Biochemist: Our target is an ABC transporter ATP-binding protein from Corynebacterium, and the sequence may be only one domain of it. Proteins of this kind use ATP to power transport across membranes. The binder is a minibinder of 65 residues.
Target sequence: MNFLLEMKNVSYRYRLKNETVVALKDFSFALSPGEMVALMGPSGSGKSTALLIAALLRPDYTGELLIGGKPVPSSERDKAVLRHSFFGCVFQHYAVIEDAPVWENVALPLEYAPRRLSRRQRRRRAVEELAKYGIEDLADRQVARLSGGQRQRVAIARATINDPQVIVADEPTAALDEVACDTIMRVFGAVRDHHRGIVIATHDPRVAQQCDRIVYLRSS
Starting binder sequence: MSEEERERKLKRIIKKLRASLKYLGLDQDDETLEKYAKRMLNGEKGMEVFHELFLEANREFAKRQ

Predicted complex (target, then binder):
């Protein structure tokens, strides 16, 4: 049985002035198809670092990473394709273009696809994706005008537009009230299917309890 | 294309590159973003331009560690 994602004894260190900071030490983790897993731990425990390494966003780690049962490609071009197509990201401090329409934000990953798409094609794809989350009518609205829950569904649509097999989410509900949080967790439940897996970094036990499995990280 | 239209398009490309870079936990200064944005405006493929920007941003991140 191949995992969607496997981390084997992964460590990451960086230097801060005259100090070496161990952001992650000997971390091991595997994600199966159809699984939604919570990474729990205190601030500074390496949750975000683990997600970034898993999604090929932080090089220079030690240990082994397998994507879809295969080693990470050596070619930078092949890595870029994998980052673009295999992973979707939902972050607490998501970078949006506030004065741009919703559809343009959702379509942003399409700007960097191997195959060039016209503006009309990108809008069509974005509207189709927004429809999956019940917000296609907001496509032309500026993101600045949305509620927090609507903005988060936009972020999820952006993360899913390339039909990734793995979604990584870093504190995706931390800025939301309880009602909006429950709504977003239901959306994650619907995004997960038998082919796709989700990893959610969170400090909230109520979020973690809605996941299939909890992995605990401790401060290094 | 008029100079005004070109400037408007360039500003939009810069905003998109910055948002896409920040989406990945990285950033770059305005001068660097403008350099890559001009390449996209001149017709280079977005994936190739963004990939090079990503690599440059990661090198800068590593230097600051």
How does the starting design sit?

Structural biologist: Every structure here is computed, and every change in binding is a prediction, not a measurement. In the model, binder helices 1 and 3 do most of the work. On helix 1, K15 pairs with the target's D99, K16 pairs with target residues E104 and E111, and Y23 packs against C89 and R158. On helix 3, M47 covers A80, V81, A113 and P114 of the target, while F54 rests on L57 and R83. The target's Y112 sits in the middle, touched by L17, S20, M40 and F50. I call the best design so far the template, and each new design is compared with it.

Biochemist: Take L55N first. L55 is on binder helix 3 and only grazes the target's E76. Does the design retain, exceed or fall short of the template's binding?

Structural biologist: It is predicted to retain it, so the template stays as it is. N55 makes only glancing contact with E76 and R83. A side chain this marginal probably has little to lose when it turns polar.

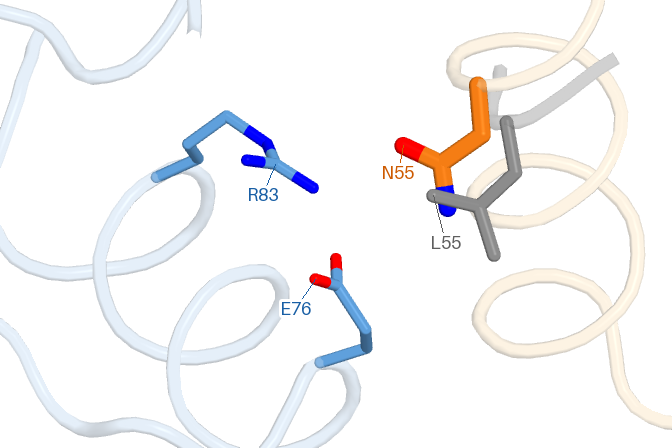
Close-up of L55N, with the old side chain in gray, the new one in orange and the target's E76 and R83 in blue. Only one of the repeated predictions is pictured each time, with dashes for its possible hydrogen bonds; only those that persist from model to model count as bonds in the text.

Biochemist: Next is a pair on helix 3, E48D with N58Q. E48 lightly touches the target's R77, and N58 brushes L57, R58 and P59. Does the pair raise binding?

Structural biologist: It does, by prediction, and both edits carry forward into the template. Q58 now hydrogen-bonds to the backbone of the target's L57 and packs on P59, while D48 has no steady contact. Glutamine's extra length may help it reach the target, but the edits came together, so neither can claim the gain.

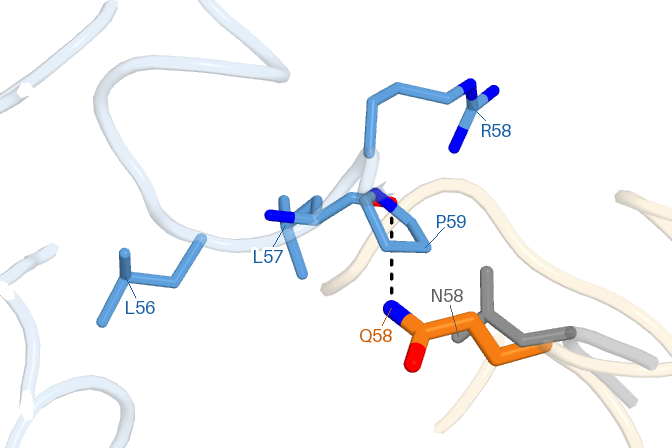
Close-up of N58Q, with the target's L56, L57, R58 and P59.

Biochemist: On helix 1, consider K16R with L17Y. K16 packs on I97, E104, L108 and E111, forms salt bridges with both of those glutamates, and makes a backbone hydrogen bond to Y112. L17 packs on Y112. Is the design likely to gain or lose affinity?

Structural biologist: Likely to lose affinity, so the template is unchanged. R16 keeps its salt bridge with E111 but gives up the one with E104, along with the packing on I97 and L108. Y17 still lies on Y112. The lost charge pairing is a plausible cause, though L17Y could share the blame.

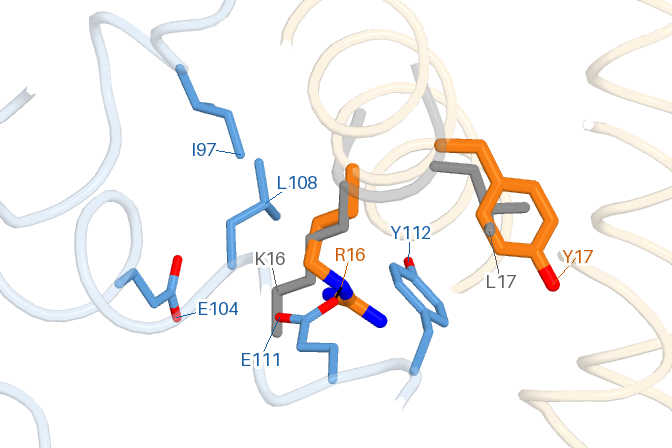
Close-up of K16R and L17Y, with the target's I97, E104, L108, E111 and Y112.

Biochemist: Further along helix 1, the edits are K22I and Y23K. K22 packs on the target's A95. Y23 hydrogen-bonds to the backbone of C89 and packs on C89, R158 and A159. Would you expect this to destabilise the complex?

Structural biologist: Yes, the complex is predicted to be destabilised, and by a large margin. The template stands. The prediction no longer places this binder reliably, so there are no new contacts to interpret. Y23K removes an aromatic ring and puts a positive charge where the target has R158, which may well hurt, but K22I changed at the same time.

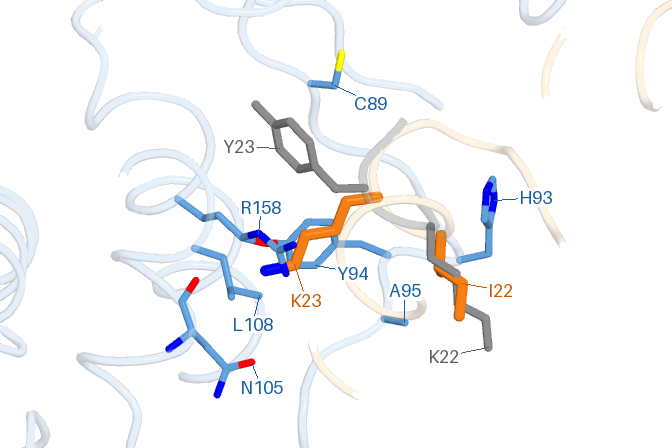
Close-up of Y23K and K22I, with the variant laid onto the earlier design's pose, showing the target's C89, H93, Y94, A95, N105, L108 and R158.

Biochemist: At the binder's far end, Q65M. Q65 is in a loop and packs on the target's Y14. Is the design a weaker or stronger partner?

Structural biologist: Apparently neither, so the template stays. M65 still packs on Y14, and its backbone now hydrogen-bonds with the backbone of R15. M47 also picks up contact with A113. Those additions don't show up as a predicted gain; perhaps the terminal position simply matters little.

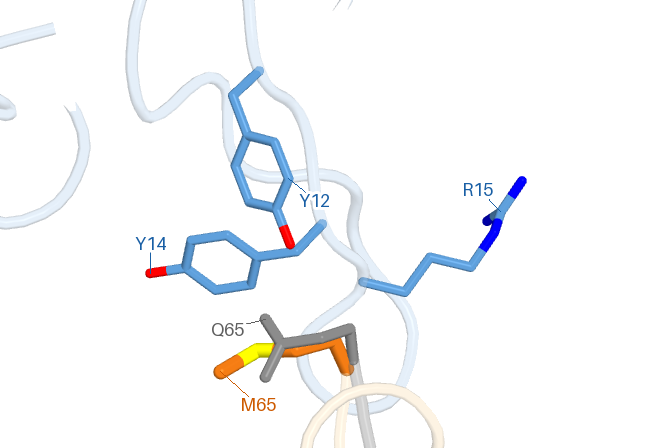
Close-up of Q65M, with the target's Y12, Y14 and R15.

Biochemist: Now two loop positions, G25H and E44L. G25, just after helix 1, skims the target's R58 and F91. E44, just before helix 3, skims R116. Does this design match the template, beat it or fall short?

Structural biologist: It is predicted to match it, and the template is kept. H25 packs on L52 and F91, while L44 has no steady contact. Elsewhere, K22 loses its packing on A95 and Q65 loses Y14. The new packing may be offset by those losses, but the contacts don't settle it.

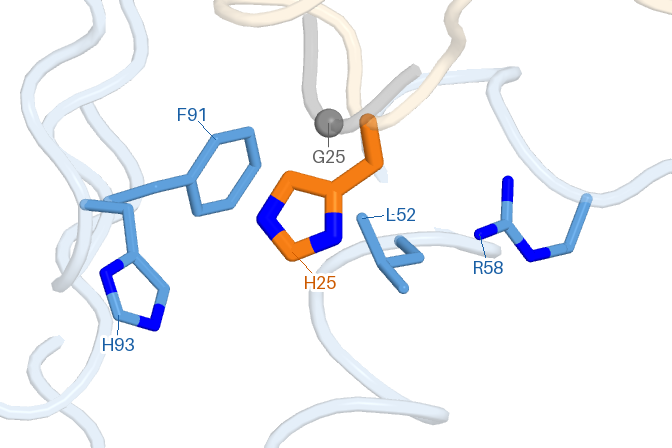
Close-up of G25H, with the target's L52, R58, F91 and H93.

Biochemist: Then K45Y with Q65Y, both in loops. K45 has no steady contact with the target, and Q65 packs on Y14. Does binding go up?

Structural biologist: It doesn't; predicted binding is flat, and the template remains. Y45 hydrogen-bonds to the backbone of A113 and R116 and packs on R116. Y65 stays on Y14 and adds a backbone hydrogen bond with R15. M47 gains contacts with R77, Y112 and A113 as well. The contacts look richer, yet they don't explain why nothing improves.

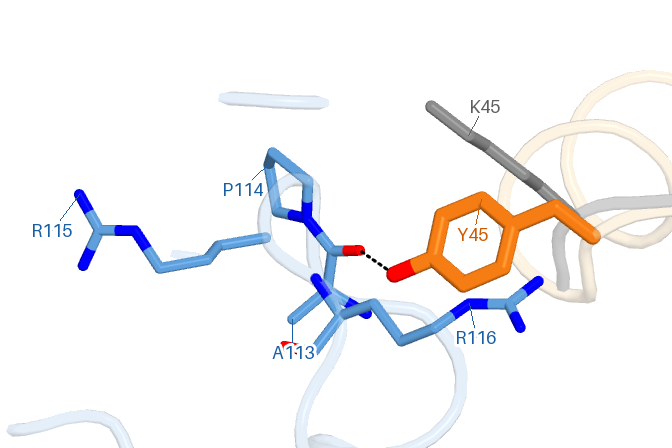
Close-up of K45Y, with the target's A113, P114, R115 and R116.

Biochemist: K16A comes with F54K. K16 has the packing and the salt bridges to E104 and E111 we discussed, and F54, on helix 3, packs on the target's L57 and R83. Is affinity likely to be gained or lost?

Structural biologist: Likely lost, and heavily, so the template doesn't move. The binder again has no dependable predicted placement, so no new contacts can be read. The design removes a positive charge facing two glutamates and sets a new one near R83 in place of an aromatic ring. Both changes look unfavorable, but this design can't apportion the damage.

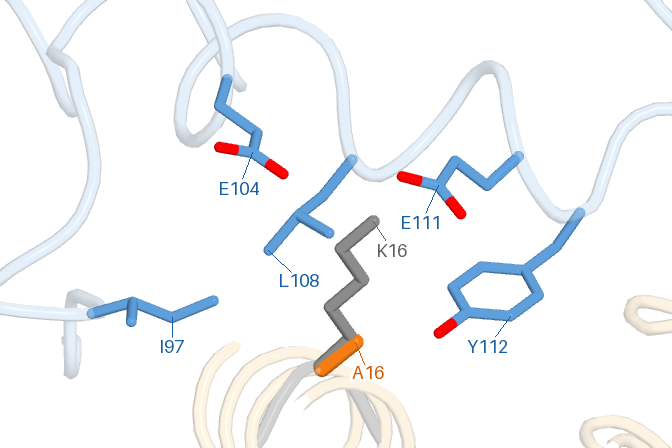
Close-up of K16A, with the variant laid onto the earlier design's pose, showing the target's I97, E104, L108, E111 and Y112.

Biochemist: Back to the loop after helix 1, with G25Q on its own. G25 has no side chain to offer and only skims R58 and F91. Is the complex destabilised?

Structural biologist: No, it is predicted to be stabilised, and strongly. G25Q joins the template. Q25 packs on the target's L52 and F91, and G43 gains a backbone hydrogen bond to R116. Because this is a single edit, the gain belongs to it. The likely reason is that a side chain now covers surface that glycine left open. H25 reached the same two residues without a gain, but it came with E44L, so contact alone doesn't explain the difference.

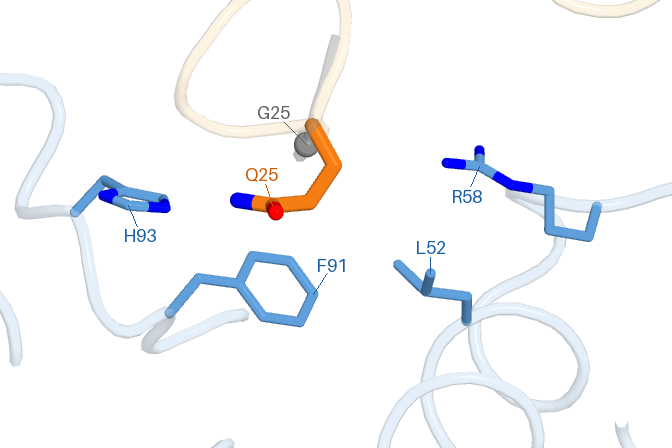
Close-up of G25Q, with the target's L52, R58, F91 and H93.

Biochemist: E7R reverses a charge near the start of helix 1, where E7 has no steady contact with the target. Does that make a weaker or a stronger partner?

Structural biologist: Neither, as far as the predictions show, and the template is unchanged. R7 has no steady contact either. With the side chain away from the interface, its charge probably has little influence on binding.

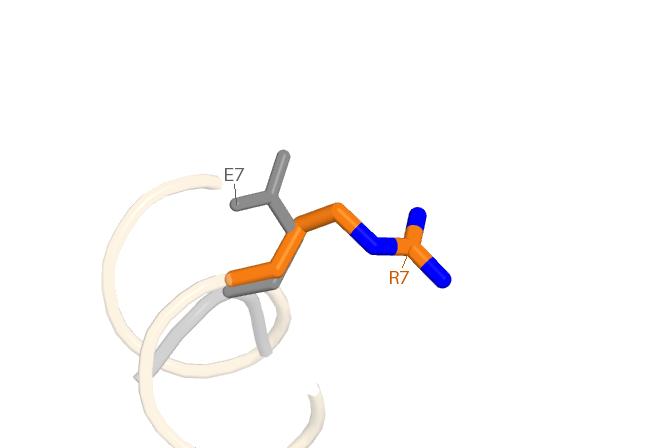
Close-up of E7R, with no target residue near enough to be drawn.

Biochemist: K16A returns, this time with K45N. In the current template K16 packs on L108 and E111, holds its salt bridge with E111 and makes the backbone hydrogen bond to Y112. K45 just grazes R116. How does the design compare?

Structural biologist: It is predicted to fall far short, so the template stays. A16 merely grazes I97, L108, E111 and Y112, and N45 has no steady contact. A19 also loses I97, and G43 loses its hydrogen bond to R116. Alanine can't form the salt bridge, which is the likeliest problem. K45 had little contact to lose, though its edit can't be fully excluded.

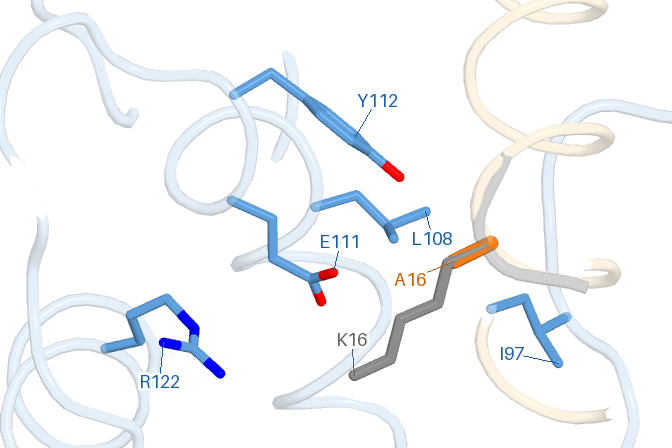
Close-up of K16A, with the target's I97, L108, E111, Y112 and R122.

Biochemist: L24T and Q25N are neighbors at the end of helix 1 and the start of the loop. L24 packs on the target's L57, and Q25 packs on L52 and F91. Does this raise binding?

Structural biologist: It doesn't; predicted binding drops, and the template holds. T24 still meets L57, and N25 still meets L52 and F91, so the list of contacts doesn't explain the drop. Both new side chains are smaller, which may mean thinner coverage, but the two effects can't be separated.

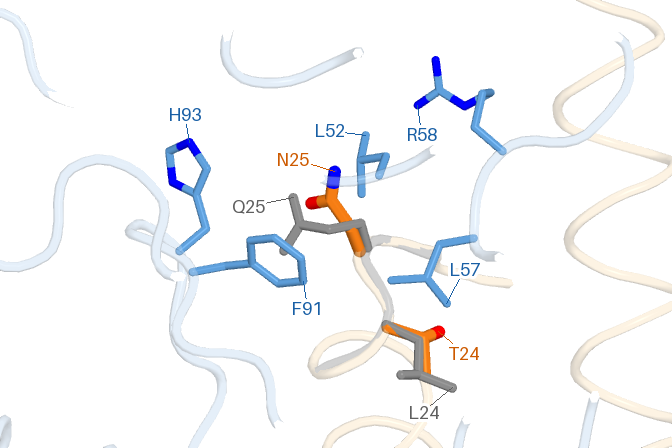
Close-up of Q25N and L24T, with the target's L52, L57, R58, F91 and H93.

Biochemist: S20H on helix 1 is paired with M47F on helix 3. S20 packs on the target's Y112, and M47 on A113 and P114. Gain or loss of affinity?

Structural biologist: A gain is likely, and both edits enter the template. H20 packs on L108, P109 and Y112. F47 spreads over R77, A80, V81, Y112, A113 and P114. L17 also gains a backbone hydrogen bond to Y112. Two larger aromatic side chains probably bury more of this surface, though how much each contributes is unknown.

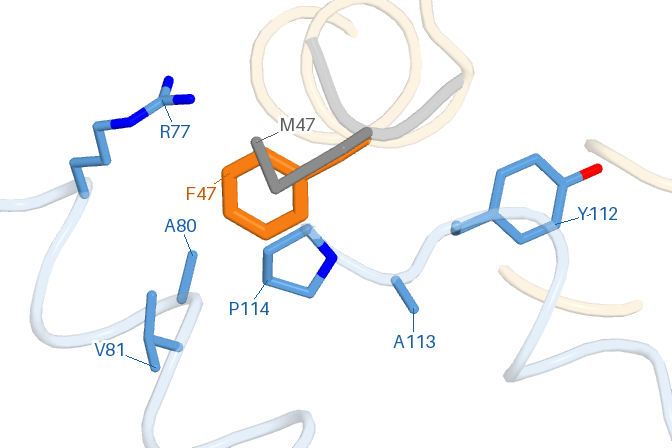
Close-up of M47F, with the target's R77, A80, V81, Y112, A113 and P114.

Biochemist: L24F goes with G46Y. L24 packs on the target's L57, and G46, at the start of helix 3, lightly touches E111 and Y112. Does this destabilise the complex?

Structural biologist: Yes, that is the prediction, and the template stays put. F24 packs on L57, R83 and Y112, Y46 packs on E111, and H51 gains a hydrogen bond to Y112. Meanwhile L17 loses both its packing and its backbone hydrogen bond there. The added bulk may disturb a fit that already works, and either edit could be responsible.

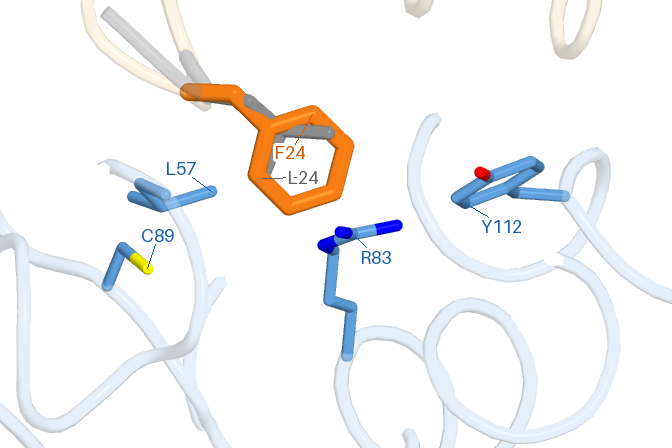
Close-up of L24F, with the target's L57, R83, C89 and Y112.

Biochemist: A19E is on helix 1, where A19 packs on the target's I97. With it comes F54A, where F54 packs on L57 and R83. Weaker or stronger?

Structural biologist: Much weaker, by prediction, so the template is kept. E19 still packs on I97 but lies close to D99, which has the same charge. A54 has no steady contact. K16 loses I97 and L108, and L17 loses its backbone hydrogen bond to Y112. Charge repulsion and the missing ring are both plausible causes, and they can't be told apart here.

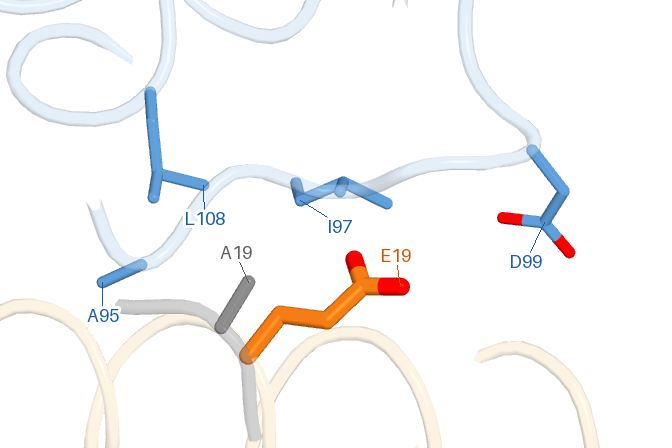
Close-up of A19E, with the target's A95, I97, D99 and L108.

Biochemist: So which design finishes best?

Structural biologist: The one carrying S20H, G25Q, M47F, E48D and N58Q. It is predicted to bind far better than the starting design, and its modelled interface is confident. D48, which showed no steady contact when it was introduced, now forms a salt bridge with the target's R77.
Final binder sequence: MSEEERERKLKRIIKKLRAHLKYLQLDQDDETLEKYAKRMLNGEKGFDVFHELFLEAQREFAKRQ

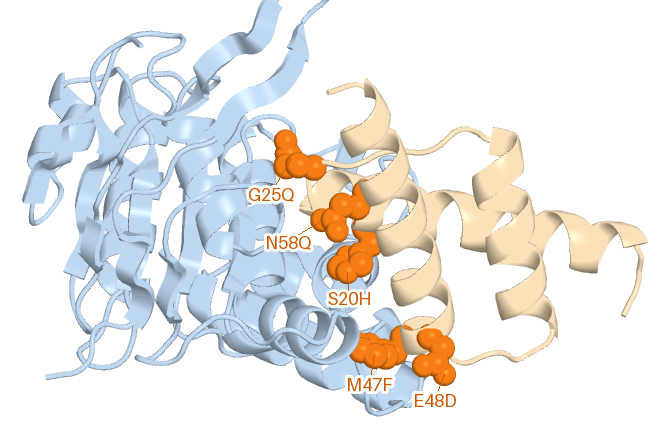
The whole final complex, with the target in pale blue, the binder in pale orange and the side chains that differ from the start as orange spheres.

Biochemist: What, then, does this target want from a binder?

Structural biologist: The predictions favor a positive charge on helix 1 facing the target's acidic E104 and E111. Lysine at 16 is the best choice tried: both designs with alanine fall far behind and the one with arginine falls behind, although each had a second edit. K15, never varied, pairs with D99, so an acidic residue nearby at 19 looks risky.

Around L57 and R83, they favor keeping F54. Lysine and alanine there both appear in much weaker designs, again with companions. L24 also looks best left alone, since the designs with threonine and phenylalanine both lose ground. Y23 suits C89 and R158, and the one design that replaces it, along with K22, fares very badly.

The clearest single lesson is at 25, where glutamine over L52 and F91 is strongly favored over glycine. Histidine and asparagine bring no gain in the combinations tried. Broad aromatic side chains at 20 and 47 suit the surface formed by L108, P109, Y112, A80, V81, A113 and P114, but they were tested only as a pair. Glutamine at 58 is promising near L57 and P59, with E48D sharing that credit.

Positions 7, 55 and 65 seem tolerant, so they are poor places to look for large gains. What to avoid is losing the lysine at 16 or the ring at 54, placing negative charge near D99, and assuming that more contacts always mean stronger predicted binding.